# Recognition of a MoaB/Mog Domain by a Small Designed Protein

The target is a MoaB/Mog domain-containing protein from the red alga Galdieria.

Target sequence: MNNLGVSLPIGVLTVSDRVVRGEYSDLSGPAIEQTLSLYFYDNFQFIRMAVADEKPQIEEKLRYLCDDCQCCIVFTTGGTGPSPRDVTPEATIAVCDKLLPGYGEAMRSVSRERGMVTAILSRQQAGIRNKTLIVNLPGSSRAVGECLEVVLPSVSHCVELLQGEPILHPFSTGSEQPFIHPV

Starting minibinder, the first reference: QVTFRFGEDFTLEIYEYKNDDGDDIREYTLRDKNGNSVSRAFNVADATPEERREFAEKLDAAFAAFIAASQ

Structure prediction before any mutation:
């Protein structure tokens, strides 16, 4: 496959007991897809799945998306809070070869600066499994949008380091990425 | 449709709309705090991979020049 002629596989995993049971419609998965499709110039093949808030099941889906589907990125949404069934960070840690704690730190920092006093309770992780970047996002579609604004500028460079090719977006062709999100 | 803060002084706005032929057009606008802006757009349906790379280079040059002029 060549540089820009390939639809890049991107995993979007919604972690929610209620979505799996059919009790709620997933608004966060579509929000992730829309934001990525507009921000990046590349075409994506989105592989969207949902899973219950069960650690072994989340791990299984993450391995499937990384290993079988060969996603360059997997975004999760949901299961990042302090509640007993919130286990997405632990599942992410379990399947990753190395962790990137800066993503969680940046998301929490920006949310707090924007007046979300409960951001301190969020436990988002990011990590790398083989050539796949996994990033945990919060469960609500509003919070997803805010967190994506924080993380997306660095994703292209991470994908380039892992896959050999960048994903194109505003300011991706220069040596510096001037995306700064002030308070 | 999507707006990102971009440094202290700019916002990045991204819109898609259909032209008269029904093609999806995506427009990227960088706006400063005084209301000045620069925009570039491409046809999402028709752009080849090489055209998308060329667009990325042209957009970045236009945005860089706009930022410099706003200083």
């Amino acid at each position: 496959m060549n540089n820009l002629g390939v639809s890049l596989p991107i995993g979007v995993l919604t972690v929610s007991d209620r979505v799996v049971r059919g009790e709620y419609s997933d608004l966060s998965g579509p929000a992730i897809e829309q934001t990525l499709s507009l921000y990046f110039y590349d075409n994506f093949q989105f592989i969207r799945m949902a899973v219950a808030d069960e650690k072994p099941q989340i791990e299984e889906k993450l391995r499937y998306l990384c290993d079988d589907c060969q996603c360059c990125i997997v975004f999760t949404t949901g299961g990042t809070g302090p509640s007993p069934r919130d286990v997405t960070p632990e599942a992410t840690i379990a399947v990753c070869d190395k962790l990137l704690p800066g993503y969680g730190e940046a998301m929490r920092s920006v949310s707090r600066e924007r007046g979300m006093v409960t951001a301190i309770l969020s436990r988002q992780q990011a990590g790398i499994r083989n050539k796949t970047l996994i990033v945990n996002l919060p469960g609500s579609s509003r919070a997803v949008g805010e967190c994506l604004e924080v993380v997306l500028p660095s994703v292209s460079h991470c994908v380039e380091l892992l896959q050999g090719e960048p994903i194109l977006h505003p300011f991706s062709t220069g040596s510096e990425q001037p995306f700064i999100h002030p308070v | 449709q999507v707006t990102f803060r971009f440094g202290e002084d700019f916002t990045l706005e991204i819109y898609e709309y259909k032209n008269d032929d029904g093609d999806d057009i995506r427009e990227y606008t960088l706006r400063d705090k005084n209301g000045n802006s620069v925009s570039r757009a491409f046809n999402v349906a028709d752009a080849t991979p090489e055209e998308r790379r060329e667009f990325a280079e042209k957009l970045d040059a236009a945005f860089a020049a706009f930022i410099a002029a706003s200083q």

Every structure and every change in binding described here is computed by a structure prediction model, not measured.

## 1. Q1H and E57D

Two substitutions are made. Gln1, in a loop at the binder's start, only grazes the target's Gln34 and Leu38. Glu57, on the binder's helix 1, rests against the target's Thr173. When Q1H and E57D are modeled together, the complex with the target is predicted to be destabilized, and the reference stands. His1 still grazes Leu38, while Asp57 makes only slight contact with Thr173. Aspartate keeps the charge but is shorter, so reduced reach is a likely contributor.

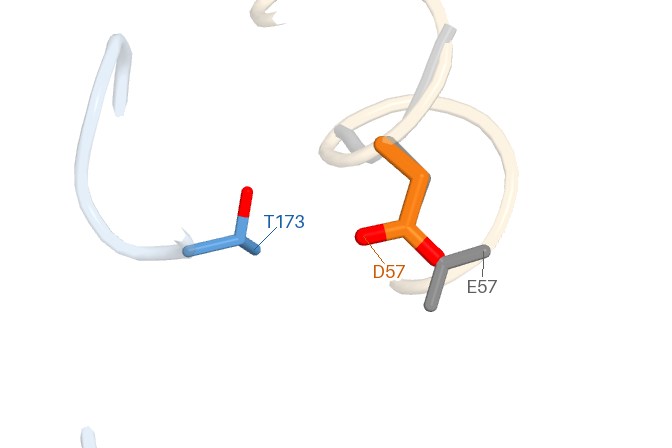
E57D beside the target's Thr173, with the old side chain in gray, the new one in orange and the target in blue. Throughout, dashed lines are the polar contacts of just the one model drawn; a bond that most other predictions lack is treated as absent in the text.

## 2. L12F and R26K

Leu12, on strand 2 of the binder, lies against the target's Pro170. Arg26, on strand 3, uses its side chain to hydrogen-bond to the backbone of the target's Ser37 and Phe40, and also covers Leu38. Taken together, L12F and R26K appear to disfavor binding strongly in the prediction, and the reference is kept. The model no longer places the binder reliably, so no new contacts can be read. Lysine keeps arginine's positive charge but has fewer hydrogen-bonding groups, which may matter here. The share owed to Phe12 is unknown.

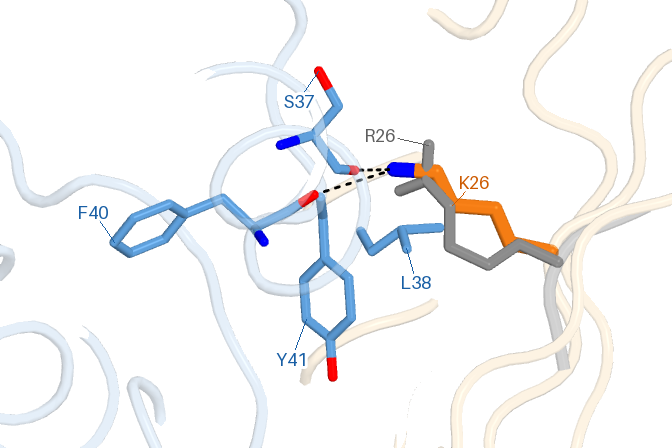
R26K near the target's Ser37, Leu38, Phe40 and Tyr41.

## 3. F4E and R53Y

Phe4, on strand 1 of the binder, sits among the target's Thr35, Tyr39 and Glu149. Arg53, on helix 1, lies along the target's Leu168. We would call the pair F4E and R53Y a clear loser for binding the target, as predicted; the reference is unchanged. Again the binder has no dependable placement. Glu4 would bring a negative charge close to the target's own Glu149, a plausible source of repulsion, though Tyr53 could also contribute.

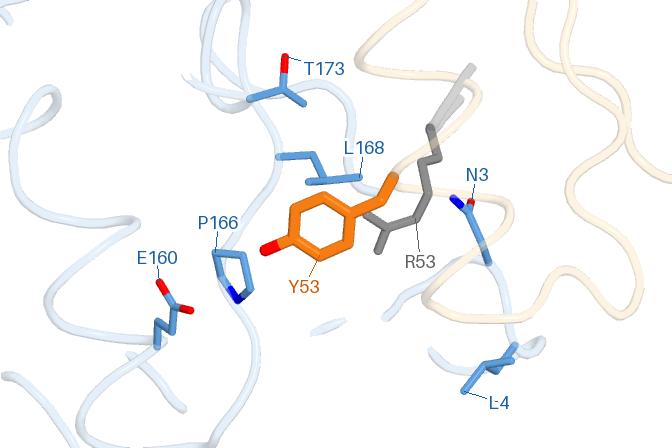
R53Y near the target's Pro166, Leu168 and Thr173.

## 4. F4Y and E57D

The same Phe4 now becomes tyrosine, which adds one hydroxyl group to the ring, and Glu57 again becomes aspartate. When F4Y and E57D are modeled together, the complex is predicted to be strongly destabilized, and the reference stays. With no reliable placement, there are no contacts to explain the result. E57D had a smaller predicted cost beside Q1H, which hints that Tyr4 matters, but this mutant does not separate the two.

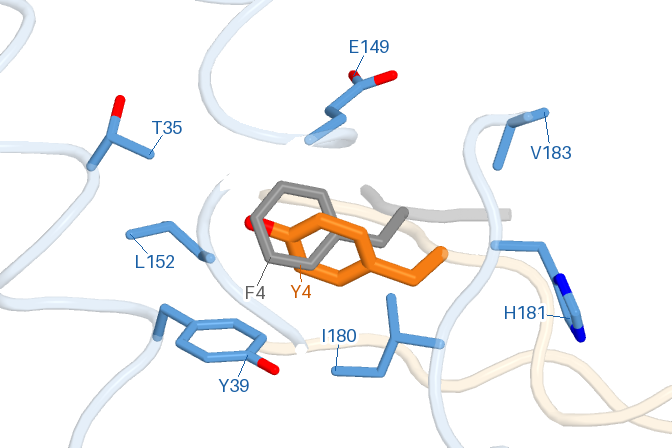
F4Y near the target's Thr35, Tyr39, Glu149 and Leu152.

## 5. E16K and D60S

Glu16, on strand 2 of the binder, covers the target's Leu38. Asp60, on helix 1, is a richer contact: its side chain hydrogen-bonds to the backbone of the target's Phe171, Ser172 and Thr173 and to the side chain of Thr173. Taken together, E16K and D60S appear to disfavor binding by a large predicted margin, so neither is carried forward. The complex is not placed with confidence. Serine is shorter than aspartate and uncharged, and probably cannot sustain that group of hydrogen bonds. Reversing the charge at position 16 may add to the loss.

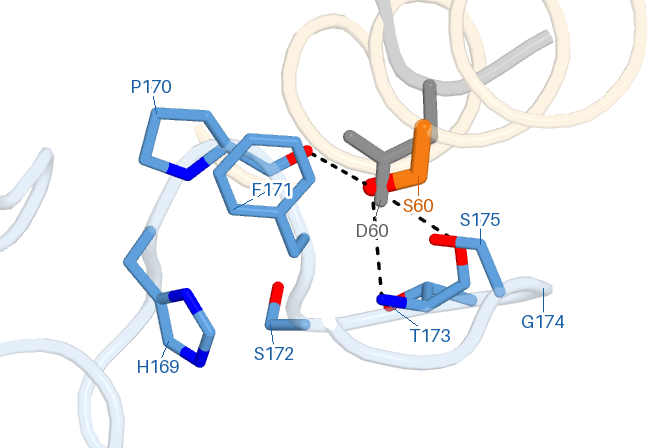
D60S near the target's Phe171, Ser172 and Thr173.

## 6. F6A and I14G

Both substitutions trim hydrophobic side chains. Phe6, on strand 1 of the binder, touches the target's Phe171, Pro178 and Phe179; Ile14, on strand 2, touches Leu38 and Tyr39. We would call F6A with I14G a loser for binding the target, again by prediction, and the reference holds. Ala6 merely brushes the target's Ile180, and Gly14 merely brushes Leu38. Nearby, Phe4 loses its contact with Glu149, as does the backbone hydrogen bond of the binder's Arg5. Lost hydrophobic bulk is the likely reason.

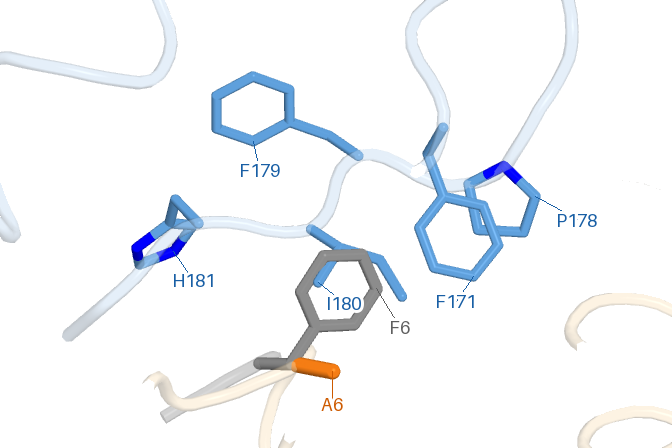
F6A near the target's Phe171, Pro178, Phe179 and Ile180.

## 7. F4I and L12V

Here Phe4, beside the target's Thr35, Tyr39 and Glu149, and Leu12, beside Pro170, both give way to branched aliphatic residues. When F4I and L12V are modeled together, the complex is predicted to be destabilized, and the reference remains. Ile4 keeps Tyr39 and Glu149 and gains the target's Pro153, but gives up Thr35. Val12 has only faint contact with Pro170 and Phe171, and Arg5 loses its backbone hydrogen bond to Glu149. Both new side chains are smaller or shorter, which probably weakens the hydrophobic contact.

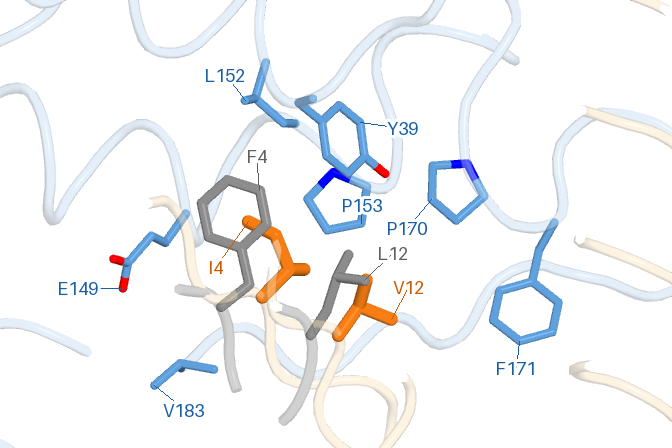
F4I and L12V near the target's Tyr39, Glu149, Pro153, Pro170 and Phe171.

## 8. F4W and E16Q

Phe4 now becomes the larger aromatic tryptophan, and Glu16, against the target's Leu38, becomes its uncharged counterpart glutamine. Taken together, F4W and E16Q appear to favor binding in the prediction, and both enter the reference. Trp4 keeps Thr35, Tyr39 and Glu149 and adds the target's Leu148 and Leu152. Gln16 still covers Leu38. Elsewhere, the binder's Phe42 gains Tyr41 and its Ala56 gains Leu168. The wider aromatic surface at position 4 is a reasonable explanation, but the effect of Gln16 is not isolated.

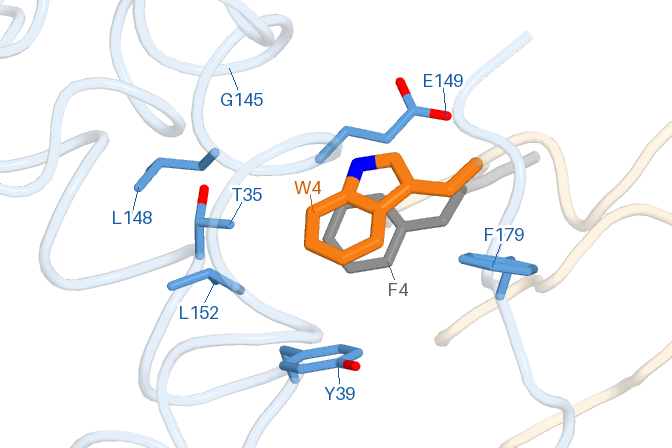
F4W near the target's Thr35, Tyr39, Leu148, Glu149 and Leu152.

## 9. W4F, F6I and A47S

Three substitutions are made on the new reference. Trp4 returns to phenylalanine; Phe6, now touching the target's Phe171 and Ile180, becomes isoleucine; and Ala47, in a loop without steady target contact, becomes serine. We would call this trio a winner for binding the target, as predicted, and all three are carried forward. Phe4 loses Leu148 but keeps Thr35, Tyr39, Glu149 and Leu152. Ile6 keeps only Phe171, and Ser47 stays clear of the target. The edited positions thus gain no contacts of their own. The benefit may lie with their neighbors: Val2 gains Thr35, Arg5 gains Glu149 and Leu30 gains Phe171.

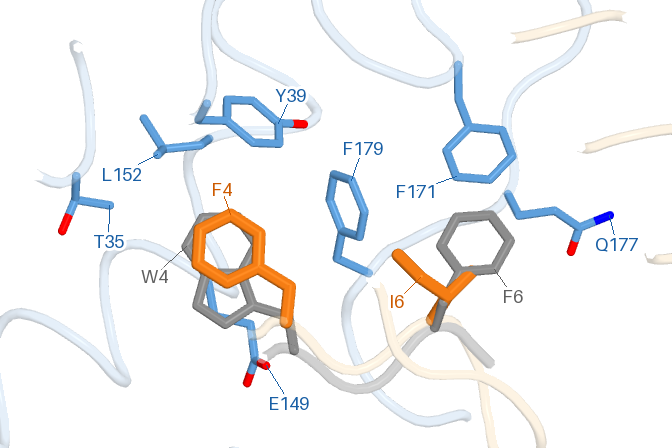
W4F and F6I near the target's Thr35, Tyr39, Glu149, Leu152 and Phe171.

## 10. L12K, R26W and A56G

Leu12 lies on the target's Pro170, Arg26 hydrogen-bonds to the backbone of Ser37 and Phe40, and Ala56, on helix 1, touches Tyr41 and Leu168. When L12K, R26W and A56G are modeled together, the complex is predicted to be strongly destabilized, and the reference stays. No trustworthy placement remains to examine. Tryptophan lacks arginine's charge and most of its hydrogen-bonding capacity, a likely but unisolated part of the loss.

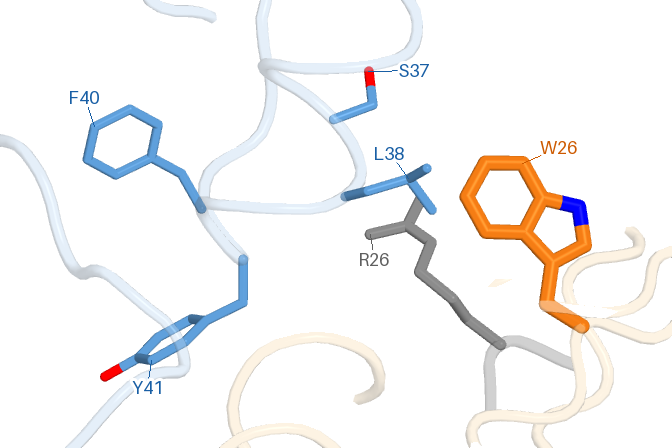
R26W near the target's Ser37, Leu38, Phe40 and Tyr41.

## 11. T3K and F4V

Thr3, on strand 1 of the binder, only skims the target's Glu149, while its neighbor Phe4 contacts Thr35, Tyr39, Glu149 and Leu152. Taken together, T3K and F4V appear to disfavor binding strongly in the prediction, so the reference is retained. Lys3 now meets the target's Val183, and Val4 meets only Ile180. Arg5 leaves Glu149 and bonds through its backbone to His181, while Ile6 reaches Pro178 and Ile180. The strand seems to have moved to a different part of the target, perhaps because the small valine cannot hold phenylalanine's place.

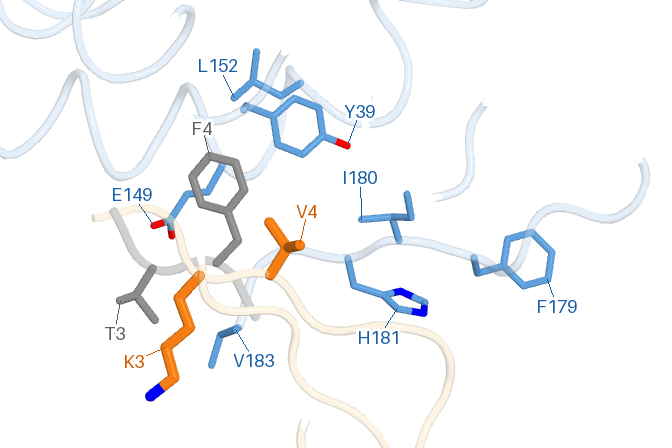
F4V and T3K near the target's Glu149, Ile180, His181 and Val183.

## 12. R53M and F55Y

On helix 1 of the binder, Arg53 lies against the target's Leu168 and Phe55 against Tyr41. We would call R53M with F55Y a decided loser for binding the target, according to the prediction; the reference is unchanged. Met53 keeps Leu168, but Tyr55 has no steady contact, and Val2 loses Thr35. The missing aromatic contact with Tyr41 is the more visible change, though the loss of arginine's charge cannot be excluded.

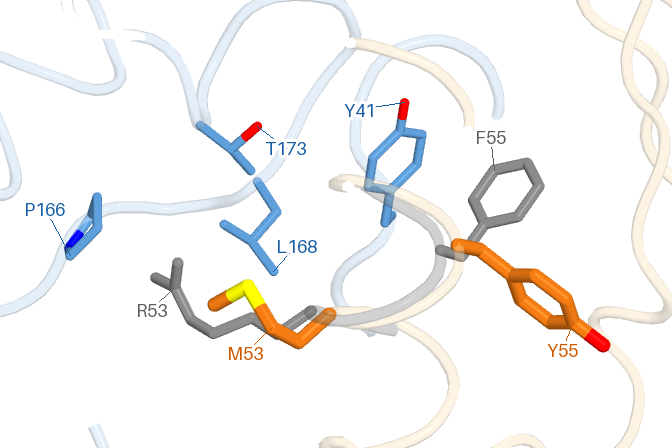
R53M and F55Y near the target's Tyr41 and Leu168.

## 13. L30M and E57D

Leu30, on strand 3 of the binder, touches the target's Phe171, and Glu57 touches Thr173. When L30M and E57D are modeled together, the complex is predicted to be destabilized, and the reference holds. Met30 keeps Phe171. Asp57 again has only marginal contact with Thr173, and Phe4 loses Leu152. The shorter acid may account for part of this.

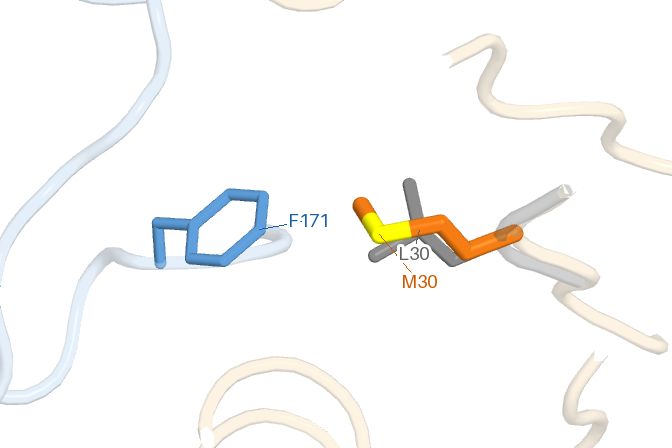
L30M beside the target's Phe171.

## 14. F4H and L59D

Phe4 is replaced by histidine, and Leu59, which covers the target's Pro170 from helix 1, by aspartate. Taken together, F4H and L59D appear to disfavor binding by a large predicted margin, and neither is kept. His4 retains Tyr39 and Glu149 but loses Thr35 and Leu152. Asp59 exchanges Pro170 for a hydrogen bond to Tyr41, and the binder's Arg52 gains one to Asn43. Arg5, however, loses its contacts with Glu149. The new polar contacts probably do not repay the lost hydrophobic ones.

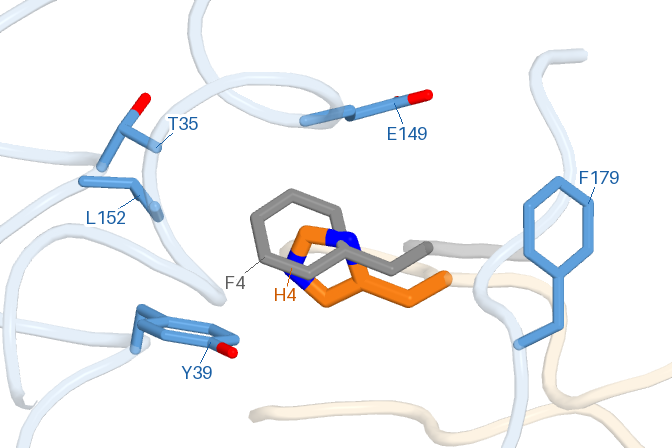
F4H near the target's Thr35, Tyr39, Glu149 and Leu152.

## 15. P49K and A64Y

Pro49, on helix 1 of the binder, touches the target's Asn3. Ala64, farther along the helix, has no steady target contact. We would call P49K with A64Y a winner for binding the target, as predicted, and both join the reference. Lys49 keeps Asn3 and forms a salt bridge with the target's Glu165. Tyr64 now covers Phe171, and the nearby Ile67 gains Phe179. Opposite charges and added aromatic surface offer a plausible explanation, with the two shares unresolved.

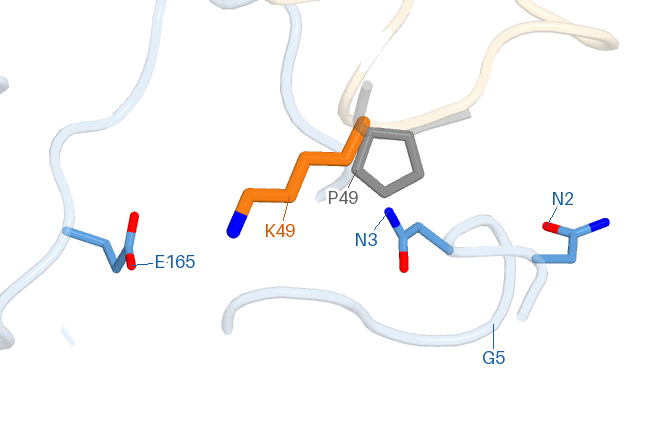
P49K near the target's Asn3 and Glu165.

## The best design and what the target wants

The last reference is the best design overall, and is predicted to bind far better than the starting one. It differs by F6I, E16Q, A47S, P49K and A64Y.

Best design: QVTFRIGEDFTLEIYQYKNDDGDDIREYTLRDKNGNSVSRAFNVADSTKEERREFAEKLDAAFYAFIAASQ

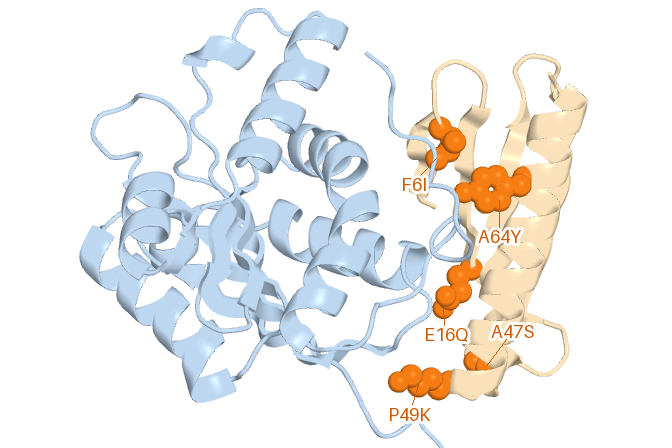
The whole complex, with the target in pale blue, the binder in pale orange and the side chains that differ from the start as orange spheres.

The predictions favor a large, nonpolar aromatic residue at position 4, facing the target's Tyr39 and Glu149. Phenylalanine and tryptophan both appear in favored designs, whereas glutamate, tyrosine, isoleucine, valine and histidine appear only in disfavored mutants, always with a partner. Position 6 accepts isoleucine; alanine fared poorly, though alongside I14G. Leucine suits position 12, where phenylalanine, valine and lysine all belong to losing combinations.

Polar anchors deserve equal care. Arg26 and Asp60 hydrogen-bond to the target's backbone, and no mutant that replaces either is favored. Glu57 is best left alone: aspartate there accompanies a predicted loss each time, never in isolation. On helix 1, the evidence supports keeping Arg53, Phe55, Ala56 and Leu59, again with shared blame. Glutamine serves at position 16, while lysine is doubtful.

New contacts are best sought at the edges, as with lysine at 49 facing Glu165 and tyrosine at 64 facing Phe171. What the predictions advise against is shrinking or charging the hydrophobic core, or trading away the side chains that hold the target's backbone.